# Mutating a minibinder against a Bacteroidota protein tyrosine phosphatase

The target is a protein tyrosine phosphatase from Bacteroidota, possibly a single domain of it: MKKILVLCTGNACRSQMAEAYLRFFTQGKAEVYSAGINPHAVHPLAISVMREDNIDISNAYSKSVAEFSGENFDYLITVCAHAEEKKPADISAELFYHYDIPDPEEAVEMKVEEPFSVFSNTRELIKREMLRFIGKHVELTITSEASEM

The starting design is a 68-residue minibinder: QRLSPKETAKLVMKHWNLTFEELKILAKVMGFVPSSGNEDGPLTEDDIDDIERTVAEAYGEPLRRALQ

The site on the target is mostly helical. It offers the aromatic rings of F24 and F25 and the aliphatic side chains of L131, I134 and L140, along with polar Q27 and N54, acidic D53, and basic K127 and R128.

The starting binder meets this surface with three helices. Helix 1 sets W16 against the target's F24, D53 and N54. Helix 2 runs past the target's L131 and I134, and helix 3 rests Y59 on the target's F24, F25 and Q27.

Every structure and outcome here comes from computational prediction and assessment of the interface, not from measurement. Each step mutates the best design so far, called the reference.

## W to E at position 16

With glutamate at position 16 in helix 1, the binder underperforms the reference in silico by a wide margin. The tryptophan lies against the target's F24, D53 and N54 and hydrogen bonds to the D53 backbone. Glutamate keeps a main-chain hydrogen bond to the target's K127 and adds a salt bridge there, but it loses the packing and brings a negative charge close to D53. The salt bridge probably cannot pay for both. W16 stays.

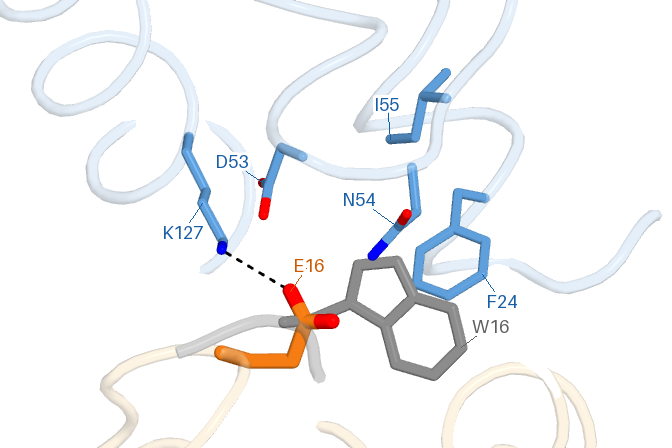
W to E at position 16, with the old side chain in gray, the new one in orange, and target residues F24, D53, N54, I55 and K127 in blue. Each close-up shows one of several predicted models, with close polar atoms joined by dashes; the description keeps to bonds found in a majority of the models.

## Y to E at position 59 and P to R at position 62

This pair of helix 3 mutations heavily underperforms in silico and is dropped. The binder's Y59 contacts the target's F24, F25 and Q27 and hydrogen bonds to the F25 backbone, whereas glutamate offers just a hydrogen bond to Q27. Arginine at 62 touches the target's F24, as proline does. Losing the aromatic ring is the likelier cause, though the two mutations are not tested separately.

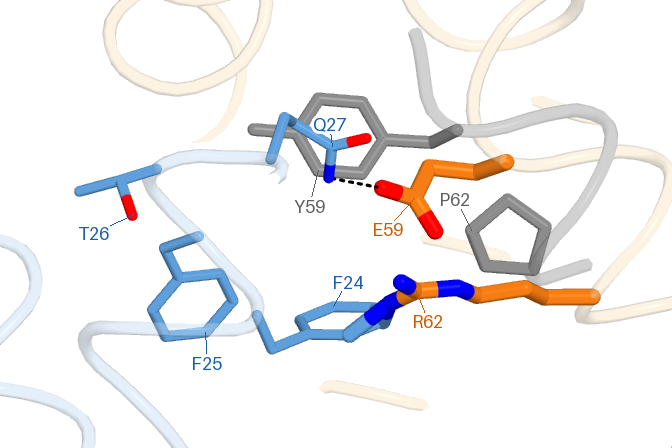
Y to E at position 59 and P to R at position 62, beside target residues F24, F25, T26 and Q27.

## L to R at position 18

Placing arginine in the loop after helix 1 gives a design that falls far short of the reference in silico. The original leucine only grazes the target's K127, R128 and L131, yet the mutant has no reliably predicted binding position. A plausible reason is repulsion between the new positive charge and the target's K127 and R128. Leucine is retained.

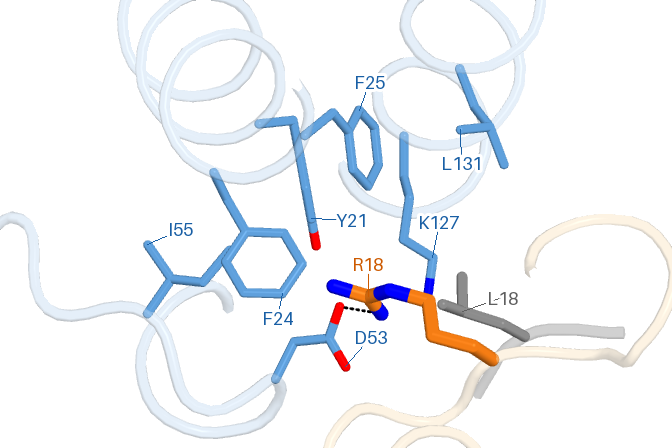
L to R at position 18, with target residues including F24, F25, K127 and L131.

## W to Y at position 16

Tyrosine at position 16 performs about as well as tryptophan in silico, so the reference stands. The smaller ring still lies against the target's F24 and D53, and the main chain still bonds to K127, although the N54 contact and the hydrogen bond to D53 disappear. Set beside the glutamate result, this suggests that an aromatic face on the target's F24 matters more than that particular hydrogen bond.

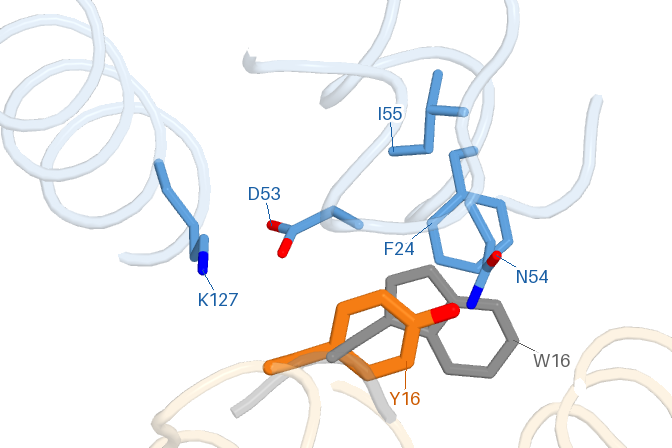
W to Y at position 16, among target residues F24, D53, N54, I55 and K127.

## A to T at position 58

Swapping this helix 3 alanine for threonine makes little difference in silico. Alanine hardly reaches the target's Q27, while the larger threonine settles against it. A small added contact with a flexible polar side chain appears to be worth little, and A58 remains.

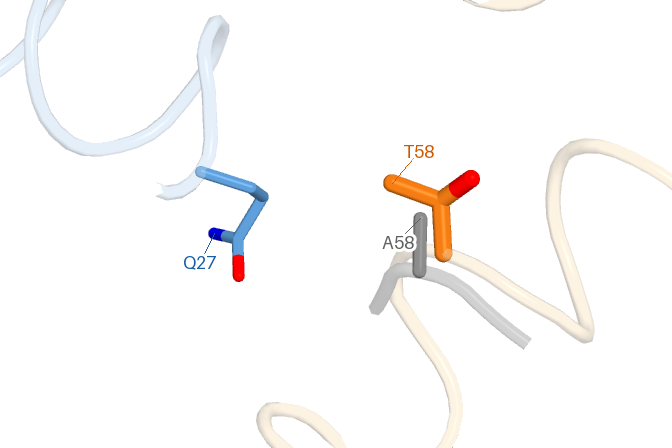
A to T at position 58, next to target residue Q27.

## L to S at position 26 and V to E at position 29

Made together in helix 2, these mutations underperform severely in silico. In the reference, the binder's L26 touches the target's F25 and L131, and its V29 touches the target's I134 and L140. The mutant cannot be placed with confidence, leaving no new contacts to interpret. Serine may cover too little surface, or glutamate may be costly beside hydrophobic residues. Neither is kept.

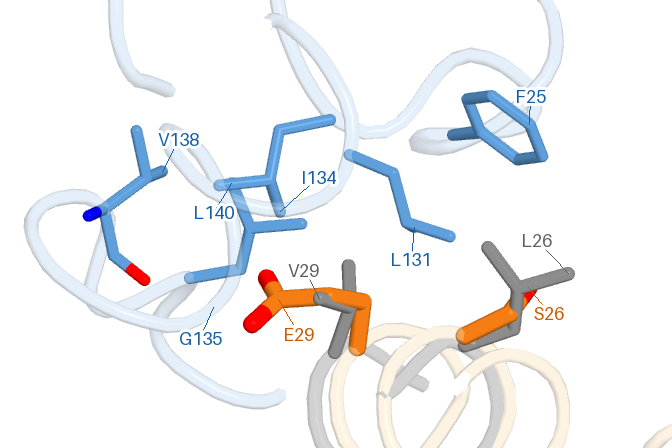
L to S at position 26 and V to E at position 29, with target residues including F25, L131, I134 and L140.

## E to V at position 22 and L to D at position 26

The reference far outperforms this helix 2 double mutant in silico and stays in place. The binder's E22 forms a salt bridge with the target's R128 and leans on R128 and L131. Valine cannot make that salt bridge, and aspartate at 26 puts a charge where leucine meets the target's F25 and L131. Either could be responsible, and the prediction yields no dependable arrangement of the complex to distinguish them.

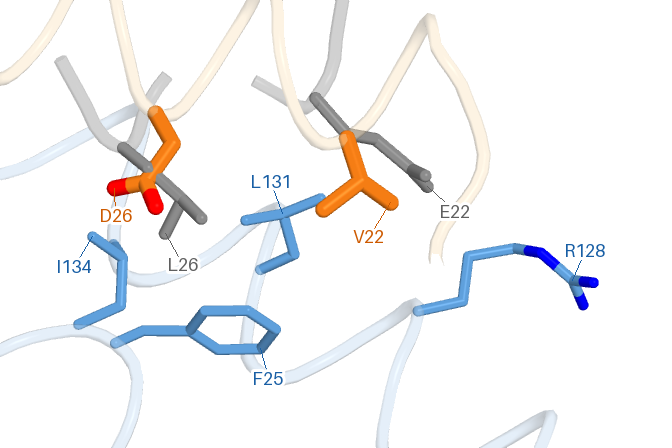
E to V at position 22 and L to D at position 26, near target residues F25, R128, L131 and I134.

## L to N at position 26

With asparagine at position 26, the design outperforms the reference in silico and takes its place. Asparagine gives up leucine's contact with the target's L131 but stays against F25 and hydrogen bonds to its backbone. A neutral amide of roughly leucine's size can plausibly fill the space while satisfying a polar group in an otherwise greasy patch.

Other contacts shift too, and may contribute. The binder's N17 gains hydrogen bonds to the target's D53 and K127, and its Y59 gains one to the target's F24 backbone. Meanwhile, binder H15 loses a hydrogen bond to target N54, and binder W16 lets go of target D53.

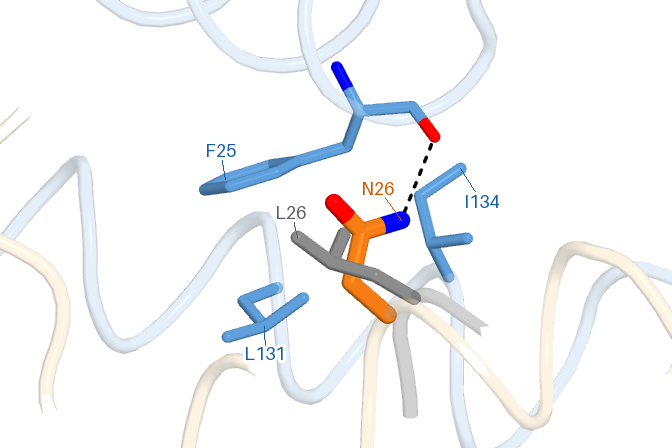
L to N at position 26, beside target residues F25, L131 and I134.

## M to Y at position 30 and Y to F at position 59

Added to the N26 design, this pair outperforms it in silico, and both mutations carry forward. At position 30 in helix 2, methionine touches the target's T26, Q27 and K29. Tyrosine lies against the target's T26, K29 and L140 and adds hydrogen bonds to the backbone of F25, T26 and Q27.

At position 59, phenylalanine has no hydroxyl and gives up the hydrogen bonds to the target's backbone, but its ring contacts F24, F25 and Q27. The binder's N26 also picks up the target's L131. One reading is that Y30 takes over the backbone bonding while F59 supplies hydrophobic cover, but neither can be credited alone.

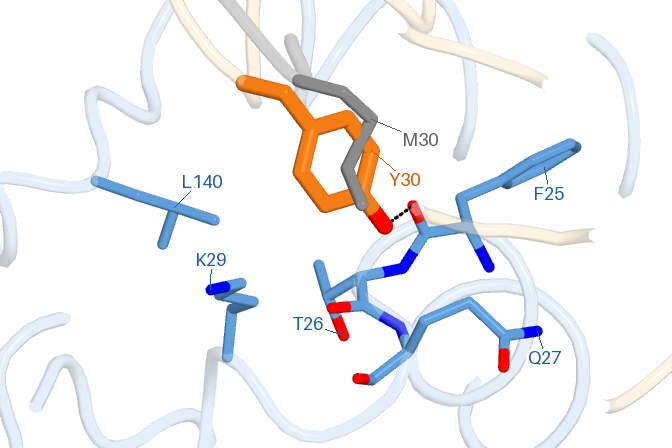
M to Y at position 30, with target residues F25, T26, Q27, K29 and L140.

## H to I at position 15 and V to E at position 29

In silico, this combination greatly underperforms the new reference and is discarded. The binder's H15 rests on the target's N54 and bonds to it through the main chain, while V29 meets the target's I134 and L140. No trustworthy complex emerges for the mutant. Glutamate at 29 now features in two large losses, which hints that charge suits that patch poorly, though another mutation accompanies it each time.

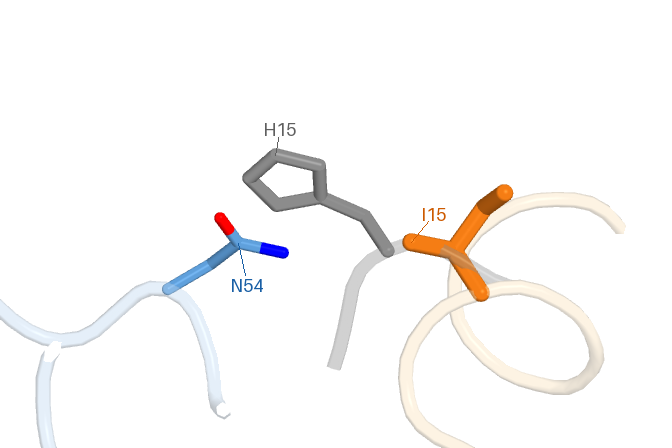
H to I at position 15 near target residue N54, with the variant laid onto the earlier design's pose.

## V to A at position 29

Trimming valine to alanine produces a design that outperforms the reference in silico. Alanine keeps the contacts with the target's I134 and L140, and a hydrogen bond appears between its backbone and that of L140. The smaller side chain probably lets the two main chains approach more closely, and alanine generally suits a helix better than valine does. A29 joins N26, Y30 and F59 in the reference.

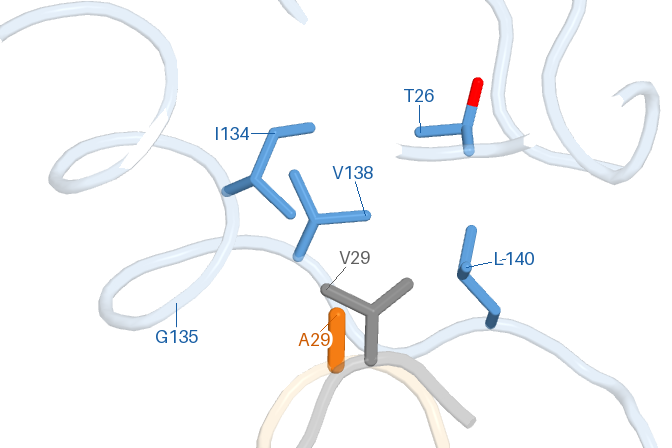
V to A at position 29, among target residues T26, I134, G135, V138 and L140.

## W to K at position 16 and F to M at position 59

Replacing both aromatic residues makes the binder underperform drastically in silico. In the reference, W16 lies against the target's F24, N54 and I55, and F59 against the target's F24, F25 and Q27. The mutant is predicted to sit differently: its K16 forms a salt bridge with the target's E94 and contacts L95, while M59 only brushes those residues. Without the two rings, the binder seems to lose its preference for the original site. Both are retained.

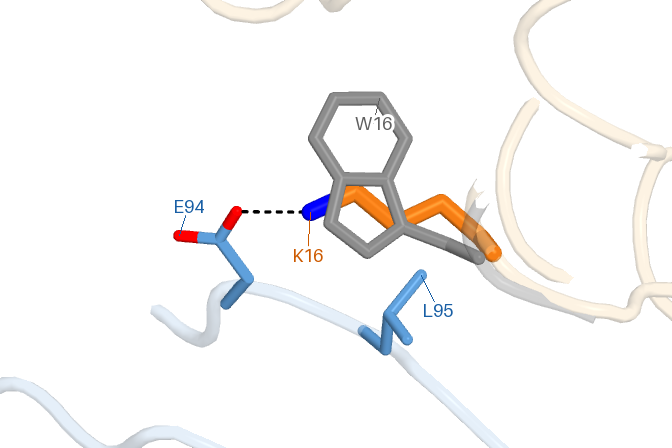
W to K at position 16 near target residues E94 and L95, with the old binder laid onto the new pose.

## W to I at position 16

Isoleucine at position 16 underperforms tryptophan in silico by a long way, so W16 stays. Tryptophan spans the target's F24, N54 and I55 and bonds to the N54 backbone, whereas the mutant's placement is uncertain. Since tyrosine is tolerated in the starting design, the position appears to need a broad, flat ring, which a branched hydrophobic side chain cannot imitate.

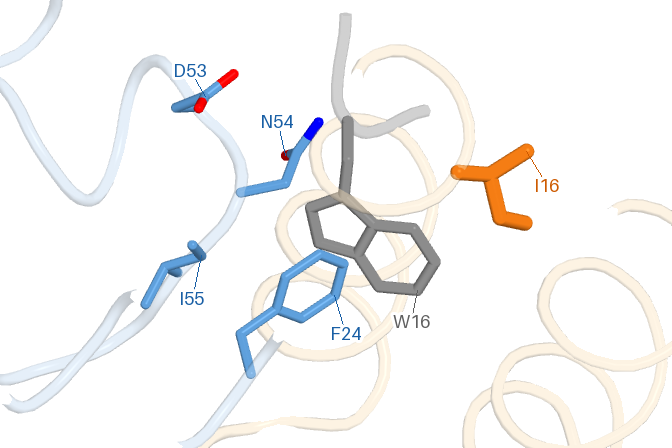
W to I at position 16 near target residues F24, D53, N54 and I55, with the variant laid onto the earlier design's pose.

## A to L at position 58

Leucine at position 58 roughly ties with the reference in silico and is not adopted. It reaches the target's Q27 and I142, where alanine only skims Q27, and the binder's Y30 and E57 gain contacts with the target's T141 and I142, respectively. In exchange, binder A29, Y30 and F59 lose their respective packing against target L140, T26 and F25. The gains and losses may simply cancel.

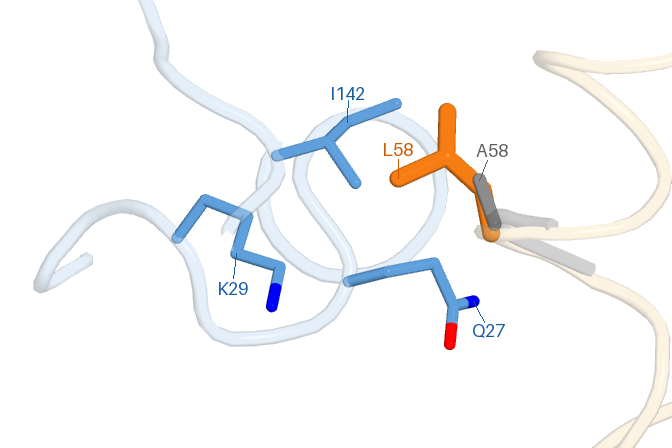
A to L at position 58, with target residues Q27, K29 and I142.

## H to S at position 15

The design with serine at this helix 1 position strongly underperforms in silico. Its main-chain hydrogen bond to the target's N54 survives, but histidine's packing on that residue is gone. The binder's W16 also loses its bond to the N54 backbone, and its L18 and Y30 lose contact with the target's K127 and K29, respectively. A larger side chain here may help seat the rest of the interface. H15 is kept.

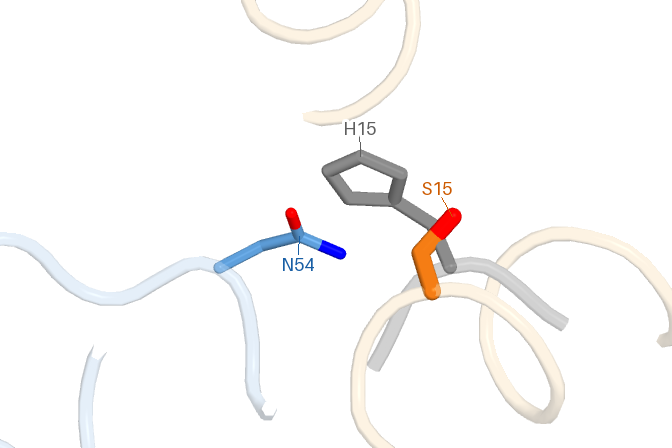
H to S at position 15, next to target residue N54.

## N to F at position 17 and F to Y at position 59

These mutations leave the design about level with the reference in silico, and neither carries forward. In the loop, phenylalanine trades asparagine's hydrogen bond to the target's D53 for packing and preserves the main-chain bond to K127. Tyrosine at 59 regains hydrogen bonds to the backbone of the target's F24 and F25, while the binder's N26 loses its own to F25. Either ring seems workable at 59, although opposing effects of the two mutations cannot be excluded.

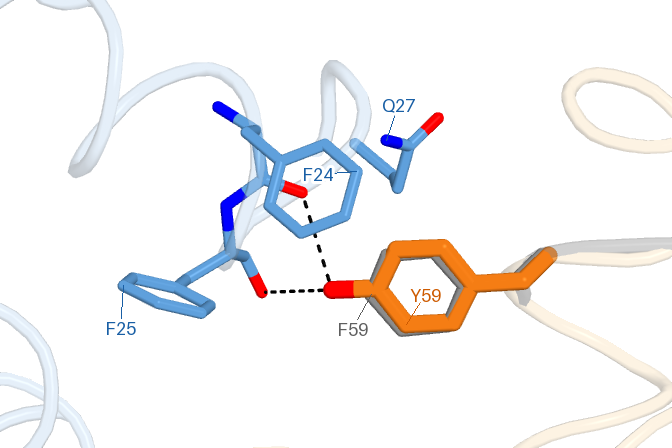
F to Y at position 59, beside target residues F24, F25 and Q27.

## H to Q at position 15

Glutamine is on a par with histidine in silico, leaving the reference unchanged. It reproduces both the packing on the target's N54 and the main-chain hydrogen bond. Together with the serine result, this suggests that position 15 needs enough length to lie against N54, with or without a ring.

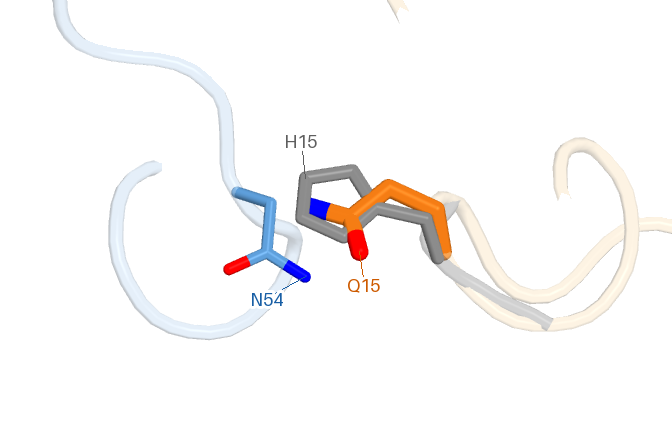
H to Q at position 15, next to target residue N54.

## N to D at position 17 and G to P at position 31

With these two loop mutations, the binder sharply underperforms in silico, and both are rejected. No convincing placement is predicted. The binder's N17 hydrogen bonds to the target's D53, so aspartate could introduce repulsion. Its G31 has no consistent contact with the target, but proline could distort the turn after helix 2. The contacts do not settle which matters more.

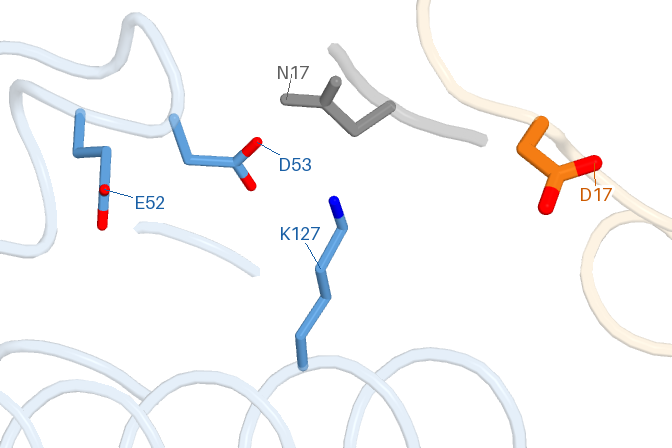
N to D at position 17 near target residues E52, D53 and K127, with the variant laid onto the earlier design's pose.

## The final design

The best design combines L to N at position 26, V to A at position 29, M to Y at position 30 and Y to F at position 59. It far outperforms the starting design in silico, and its interface is predicted with confidence.

Its sequence is: QRLSPKETAKLVMKHWNLTFEELKINAKAYGFVPSSGNEDGPLTEDDIDDIERTVAEAFGEPLRRALQ

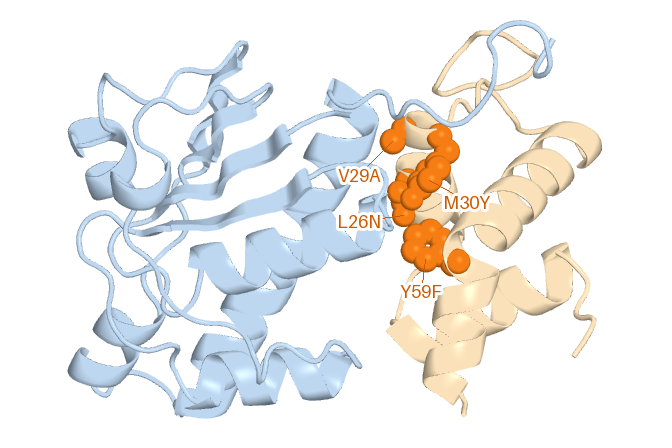
The whole final complex, with the target in pale blue, the binder in pale orange, and the side chains that differ from the start as orange spheres.

## What this target wants from a binder

The predictions favor aromatic rings around the target's F24 and F25: tryptophan or tyrosine at binder position 16, and phenylalanine or tyrosine at 59. Position 15 does best with a side chain long enough to rest on the target's N54, such as histidine or glutamine.

Along helix 2, they favor residues that combine packing with hydrogen bonds to the target's backbone. That means a neutral asparagine at 26 against the target's F25, a small alanine at 29 against the target's L140, and tyrosine at 30, which is introduced only alongside F59. Extra bulk at 58 brings no clear predicted benefit.

The predictions argue against removing the ring at 16, shrinking 15 to serine, or placing arginine at 18 beside the target's K127 and R128. Acidic residues at binder positions 17, 26, 29 and 59 also look risky, though that evidence comes entirely from paired mutations.